Designing a nanobody against a Bacteroidota acylphosphatase

The target is an acylphosphatase from Bacteroidota, possibly a single domain of the protein. The binding site spans a helical surface and the strands beside it, and the binder is a 120-residue nanobody (VHH).

Target sequence: MNTAIQIYVSGTLWKRGFRFYSMQKAVEYGICGTVNYGESHHEIIIHAEGDEKAIEKFVQWCSVGSPSCRIKKIETKPVGFLNYKTFDIIEN

Starting nanobody: QVKLQQSGGGLVQPGGSLRLSCAASESISRPYSMGWYRQAPGNQRELVATIGIVGTTKYADSVKGRFTISRDNAKNTVYLQMNNLEPGDTAVYYCNLKEFYGLDITYDYWGQGTQVTVSS

The predicted pose of the binder on its target:
Amino acid sequence: MNTAIQIYVSGTLWKRGFRFYSMQKAVEYGICGTVNYGESHHEIIIHAEGDEKAIEKFVQWCSVGSPSCRIKKIETKPVGFLNYKTFDIIEN
Amino acid sequence: QVKLQQSGGGLVQPGGSLRLSCAASESISRPYSMGWYRQAPGNQRELVATIGIVGTTKYADSVKGRFTISRDNAKNTVYLQMNNLEPGDTAVYYCNLKEFYGLDITYDYWGQGTQVTVSS
Repeated sequence: MNTAIQIYVSGTLWKRGFRFYSMQKAVEYGICGTVNYGESHHEIIIHAEGDEKAIEKFVQWCSVGSPSCRIKKIETKPVGFLNYKTFDIIEN
Repeated sequence: QVKLQQSGGGLVQPGGSLRLSCAASESISRPYSMGWYRQAPGNQRELVATIGIVGTTKYADSVKGRFTISRDNAKNTVYLQMNNLEPGDTAVYYCNLKEFYGLDITYDYWGQGTQVTVSS
């Protein structure tokens, strides 16, 4: 409960449930933040705040994704806390 | 096929410093952790330091405060800064990279080893 990161997920993601499954996992791990598509539907961007170990497990889950996704690349970077209290899907 | 290329090491006097580097031969697209292990003659290989998927570091008690692990993701490289070296730090140092799919380790790569000798 002491880290905030941004996660960039690349792959086959459009209409494959990734954002919904990510919300279920975030709730399971006690992670707050947001998930949205990037500039294209081949990228999803996640802001995640929570316990370091929980965040690590969440990033590991991102490498698997939803059952119908294909994940090509995962990148992370540290970011500042925005103090989210929930985890939400944001529509662009 | 990922290969780990180590550099650095050598002979140093007690109290001195060395920096080890370990570069992966290609980009790693899945989450991965990296670490340093060491083995002195007649001993088992032991953990020195790890840096996890999101940058969390862990150190052996014997090196805390003297060694610092860091990672440059753009270069797929891990570093070990070793300060205030002691004769007990003399060993072959091995770089390790673990690649994950979910919670499973899909690949476990090791570097060739680098000798560090701290002469008294």

Structures are computed rather than measured, and so is every verdict on whether a mutation strengthens, weakens or maintains binding. Numbering runs sequentially along each chain, without an antibody scheme. Residues belong to the nanobody unless marked as the target's.

At the start, S29 in CDR1 lies against target K73 and forms a backbone hydrogen bond with target I74, while P31 rests on target V59, S63 and I74. In CDR2, I53 and V54 meet target E56, and T56 meets target E52. In CDR3, Y101 and G102 contact target S63. This design is the first running best, and each variant is built on, and compared with, the running best of the moment.

Variant 1. What does I53W/Y101M do? Result: Predicted affinity falls sharply, and no reliable pose emerges. I53 normally nestles against target E56, V59 and Q60, and Y101 covers target S63 and V64. Tryptophan may be too bulky for the first spot, but the simultaneous loss of the tyrosine ring prevents assigning blame.

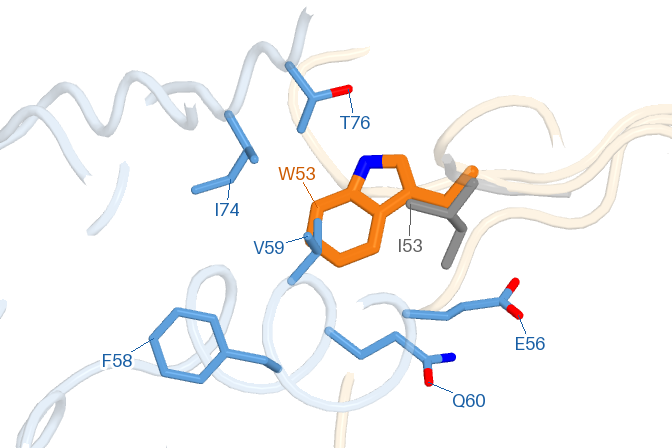
I53W, laid onto the earlier pose, is shown near target E56, V59 and Q60, with the old side chain gray, the new one orange and target residues blue. Each close-up shows one of several predicted models, with close polar atoms joined by dashes; the text follows the consensus of the predictions, so the two can differ.

Variant 2. How does S29G/F100N/L103V compare with the start? Result: It scores below the starting design, and its placement is uncertain. Glycine removes the side chain that meets target K73 and may loosen CDR1. F100 and L103 in CDR3 only graze target Q60, so their contacts explain little.

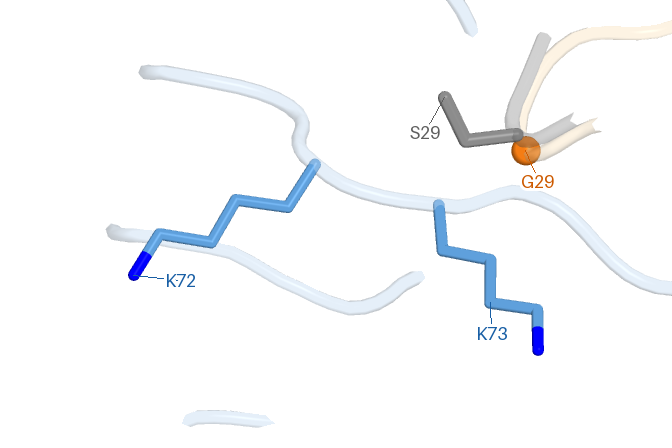
S29G is shown beside target K72 and K73.

Variant 3. What happens with F100Y/L103V? Result: The modelled interaction gets stronger, and this becomes the running best. Y100 settles against target Q60, which phenylalanine only brushed, while V103 touches it as lightly as leucine did. An aromatic ring can lie along a glutamine side chain, so closer packing is a plausible cause, although neither mutation is tested alone.

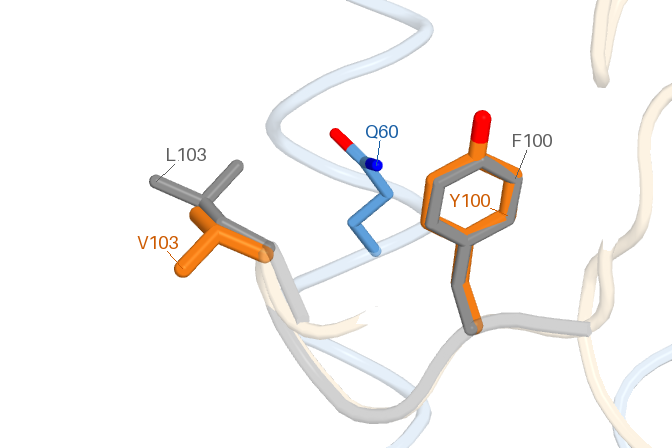
F100Y and L103V are shown with target Q60.

Variant 4. Where does S29W/Y100K rank? Result: It ranks far lower, with no dependable pose. A large indole replaces the serine beside target K73, and a flexible, charged lysine replaces the ring on target Q60. Losing that ring may be costly, but the two effects cannot be separated.

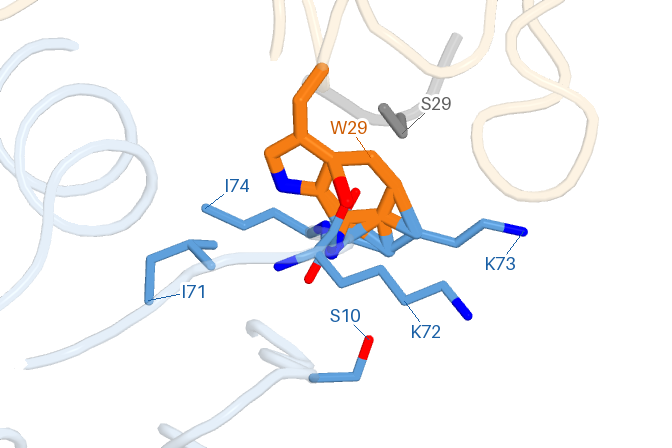
S29W is shown among target S10, I71, K72, K73 and I74.

Variant 5. What is the effect of S29Y/Y100N? Result: The pair is predicted to diminish binding greatly, and the complex cannot be modelled with confidence. Tyrosine adds bulk beside target K73, while asparagine offers target Q60 much less surface. All three variants so far without a ring at position 100 lack a clear pose, suggesting that the ring matters.

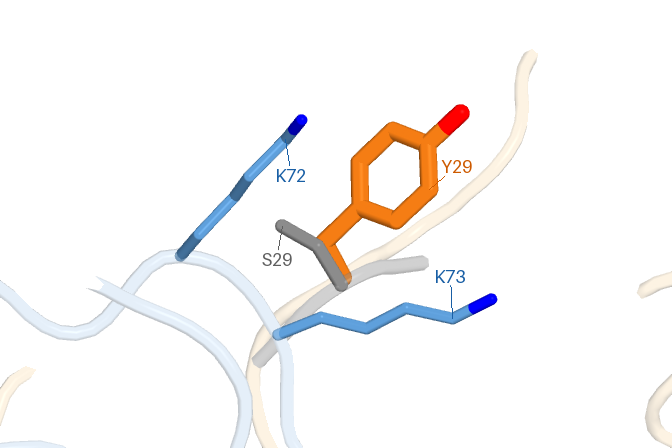
S29Y is shown next to target K72 and K73.

Variant 6. How does S29N/G102S fare? Result: It scores far below the running best and finds no settled position. Asparagine alters the contact with target K73. In the running best, the G102 backbone hydrogen-bonds to target Q60 and S63, and since glycine allows unusual backbone angles, even serine might distort this loop.

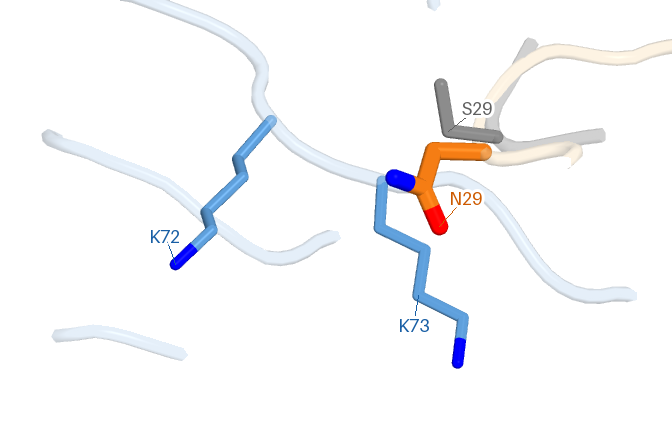
S29N is shown alongside target K72 and K73.

Variant 7. What does S29Y/G52L/Y101T do? Result: Predicted affinity rises, and all three mutations are carried forward. Y29 keeps the contact with target K73 and the backbone bond to target I74, so tyrosine can fit here despite variant 5. L52 leans on target E56, which glycine hardly reached, while T101 gives up most of the contact with target S63 and V64. Elsewhere, R30 hydrogen-bonds to the backbone of target S63, the V54 backbone bonds to target E56, and V103 closes on target Q60, although G102 loses its bond to target S63. The gain may reflect this wider resettling.

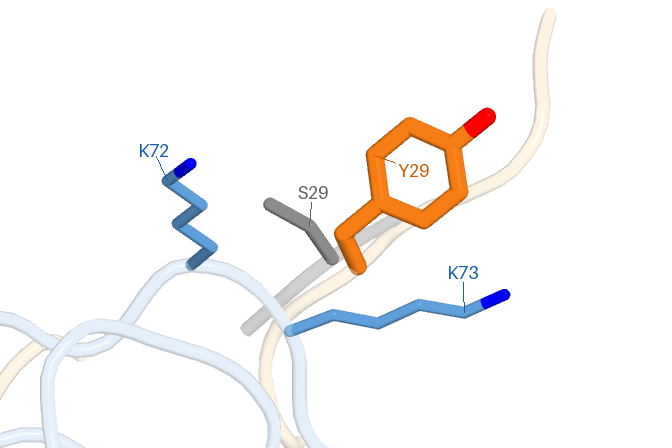
S29Y is shown with target K72 and K73.

Variant 8. What follows from P31Q/D104L? Result: The modelled interaction gets much weaker, leaving no trustworthy pose. P31 sits on hydrophobic target V59 and I74, which probably suit a rigid proline better than a polar glutamine. D104 in CDR3 forms a salt bridge with target K57, which leucine cannot do. Either loss could be responsible.

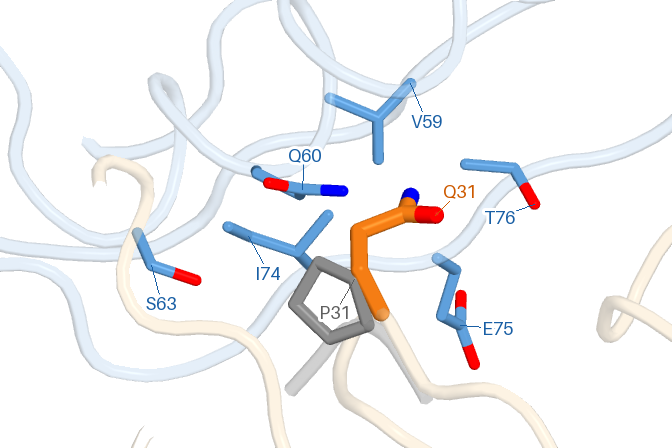
P31Q, laid onto the earlier pose, is shown near target V59, S63 and I74.

Variant 9. How does I53L/V103I compare? Result: It ranks far lower, and its binding geometry is unresolved. I53 fits against target E56, V59 and Q60, and V103 against target Q60 and W61. Both mutations preserve hydrophobicity, so branching or size may matter at one or both spots.

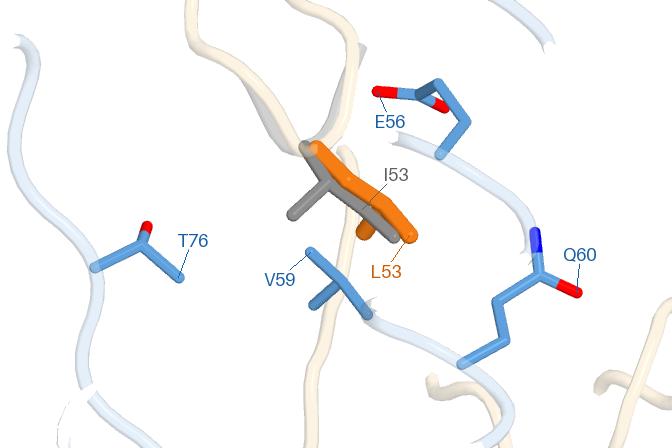
I53L is shown with target E56, V59, Q60 and T76.

Variant 10. What is predicted for I53V/Y100I? Result: Predicted affinity drops steeply, without a credible pose. Valine shortens the side chain facing target V59 and Q60, and isoleucine replaces the flat ring on target Q60. The outcome fits a need for an aromatic residue at position 100, though I53V may contribute.

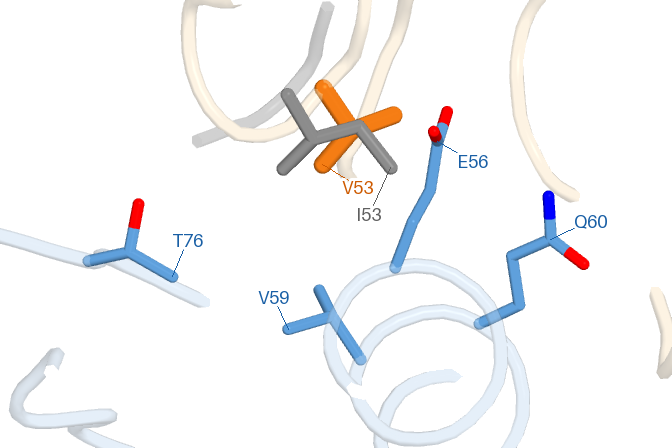
I53V is shown near target E56, V59, Q60 and T76.

Variant 11. Where does R30L/T56S rank? Result: It ranks far higher and becomes the running best. L30 gives up arginine's hydrogen bond to target S63 and lightly touches target S63, I71 and I74. S56 hydrogen-bonds to target E52, where threonine only made packing contact. The new bond may help, as may removing a positive charge near target K72 and K73, but the credit cannot be divided.

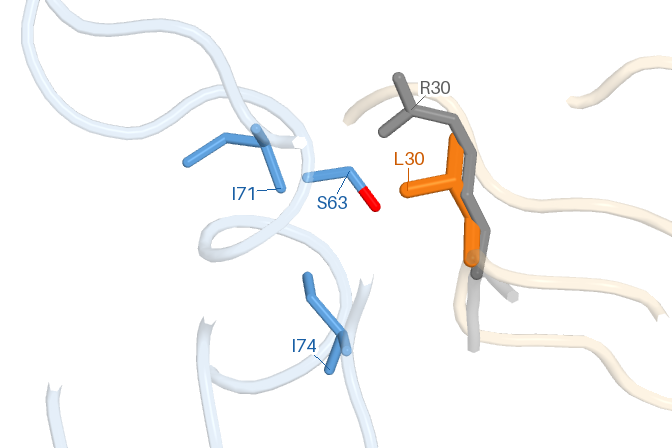
R30L is shown with target S63, I71 and I74.

Variant 12. What happens with V54H/G102Y? Result: The variant scores far below the running best, with no convincing pose. V54 tucks against target I5 and E56, where histidine may be too large or polar. G102 only skims target Q60, S63 and V64, but a tyrosine there could crowd the helix or reshape CDR3.

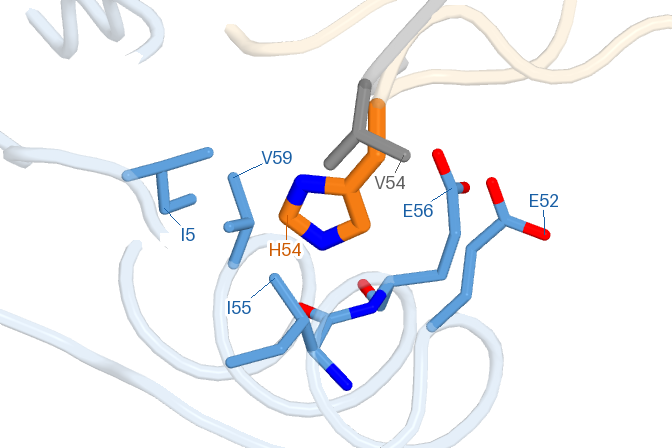
V54H, laid onto the earlier pose, is shown near target I5, E52, I55 and E56.

Variant 13. What is the effect of L30S/Y100F? Result: These mutations are predicted to diminish binding. S30 makes no lasting contact with the target. F100 still lies on target Q60 but lacks the backbone hydrogen bond that Y100 makes to target S63. New packing by P31, L52 and V54 evidently does not compensate.

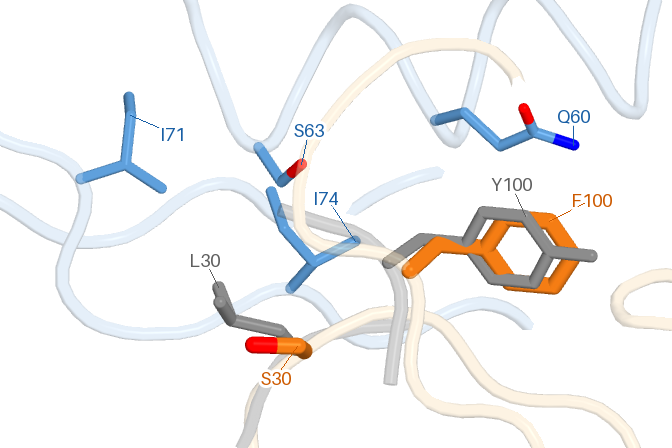
L30S and Y100F are shown with target Q60, S63, I71 and I74.

Variant 14. How does Y29W/L30H fare? Result: The modelled interaction gets weaker. W29 keeps the backbone bond to target I74 and reaches target K72 as well as K73. H30 hydrogen-bonds to target S63 and presses on target I71, and V103 gains contact with target K57. These added contacts do not explain the decline.

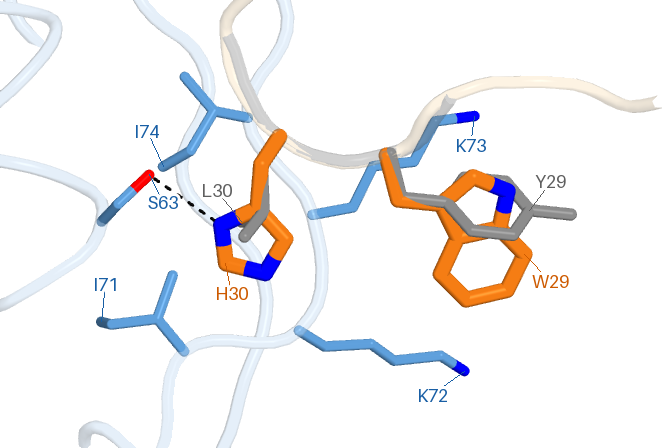
Y29W and L30H are shown with target S63, I71, K72, K73 and I74.

Variant 15. What does L30I/V103T do? Result: Predicted affinity falls a long way, and the pose becomes unreliable. Threonine resembles valine in shape but brings a hydroxyl to the contact with target Q60 and W61, which may prefer a nonpolar partner. Isoleucine moves the branch closer to the backbone at position 30, near target I71 and I74, and could also disturb the fit.

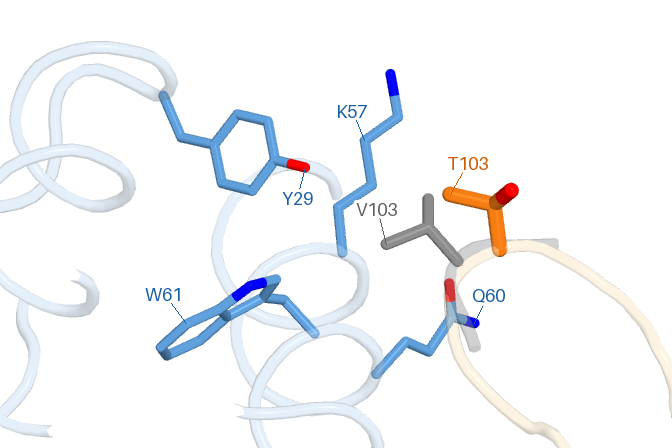
V103T is shown with the target's Y29, K57, Q60 and W61.

Variant 16. How does Y29I/P31F compare? Result: It ranks much lower, with no well-defined complex. Isoleucine removes the ring beside target K73, and phenylalanine puts a much larger group where proline meets target V59 and I74. Together with variant 8, this hints that position 31 needs proline's compactness or rigidity.

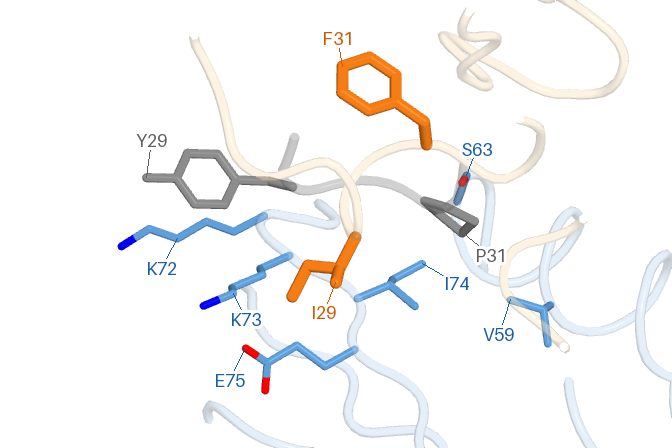
Y29I and P31F, laid onto the earlier pose, are shown near target V59, S63, K73 and I74.

Variant 17. What is predicted for I53V/Y100F? Result: It scores below the running best. V53 keeps its backbone bond to target E56 and its contact with target V59 but no longer reaches target Q60, and V54 stops packing against target E56. F100 preserves both of tyrosine's contacts, so the thinner CDR2 packing is a plausible cause. Unlike variant 10, this one keeps a pose, again suggesting that a ring at position 100 helps, although the backgrounds differ.

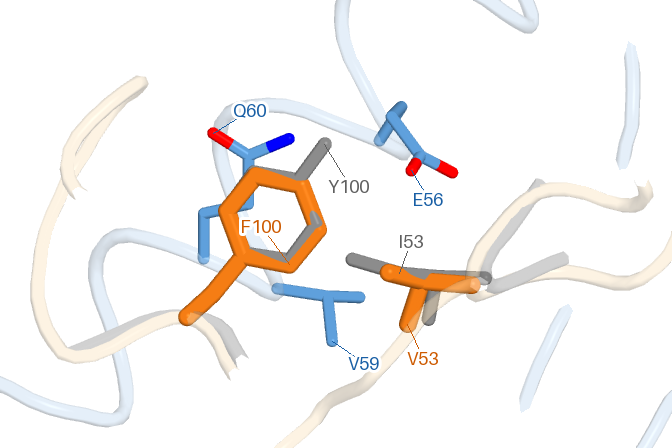
I53V and Y100F are shown with target E56, V59 and Q60.

Variant 18. What follows from L52Y/V103R? Result: The modelled interaction gets far weaker. Y52 lies on target E56 as leucine did, but R103 trades the packing on target Q60 and W61 for a positive charge close to target K57. The D104 salt bridge disappears, as do the hydrogen bonds from S56 to target E52 and from Y100 to target S63. Charge repulsion is a likely contributor, and new contacts by P31, V54 and G102 do not offset the losses.

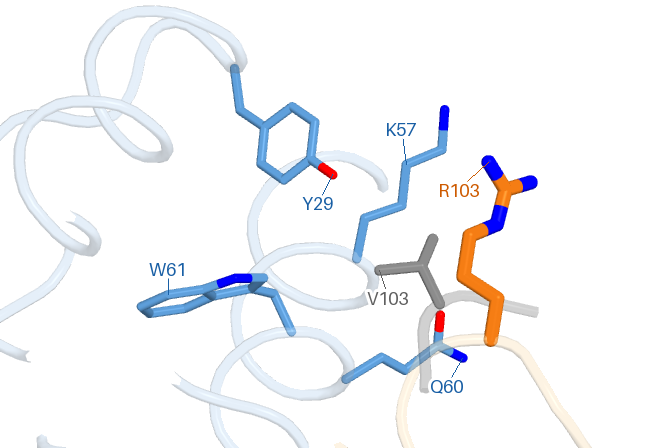
V103R is shown with the target's Y29, K57, Q60 and W61.

The overall best is variant 11, which carries S29Y/R30L/G52L/T56S/F100Y/Y101T/L103V. It ranks far above the start in predicted binding and has a confidently modelled interface.

Final nanobody: QVKLQQSGGGLVQPGGSLRLSCAASESIYLPYSMGWYRQAPGNQRELVATILIVGSTKYADSVKGRFTISRDNAKNTVYLQMNNLEPGDTAVYYCNLKEYTGVDITYDYWGQGTQVTVSS

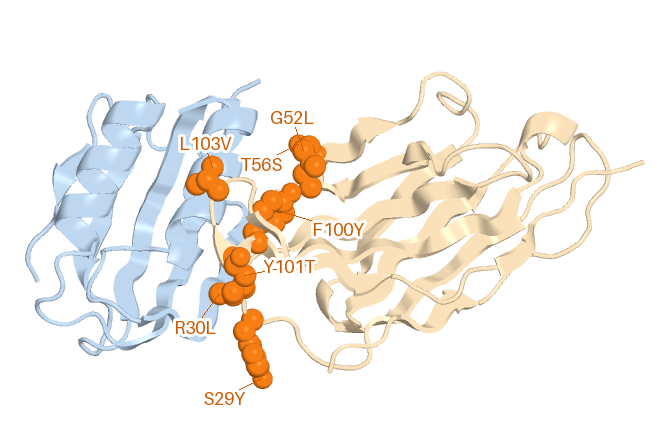
The final complex is shown with the target pale blue, the nanobody pale orange and the side chains that differ from the start as orange spheres.

What does this target want from a binder? Since every variant combines mutations, single-position preferences remain inferences. In CDR1, the predictions favor Y29 against target K73, with a backbone bond to target I74, followed by leucine at 30 and a compact P31 on target V59 and I74. In CDR2, they favor aliphatic L52, I53 and V54 around target E56, with isoleucine reaching target V59 and Q60, and a small hydroxyl side chain at 56 bonding to target E52. In CDR3, they favor an aromatic residue at 100, preferably tyrosine, on target Q60, along with glycine at 102, a small nonpolar V103 on target Q60 and W61, and an acidic D104 paired with target K57.

The predictions argue against replacing P31, I53 or G102, removing the ring at 100, enlarging V54, or placing a polar group at 103, especially a positive charge near target K57. Even conservative swaps can accompany large predicted losses, and extra contacts alone do not ensure a higher rank.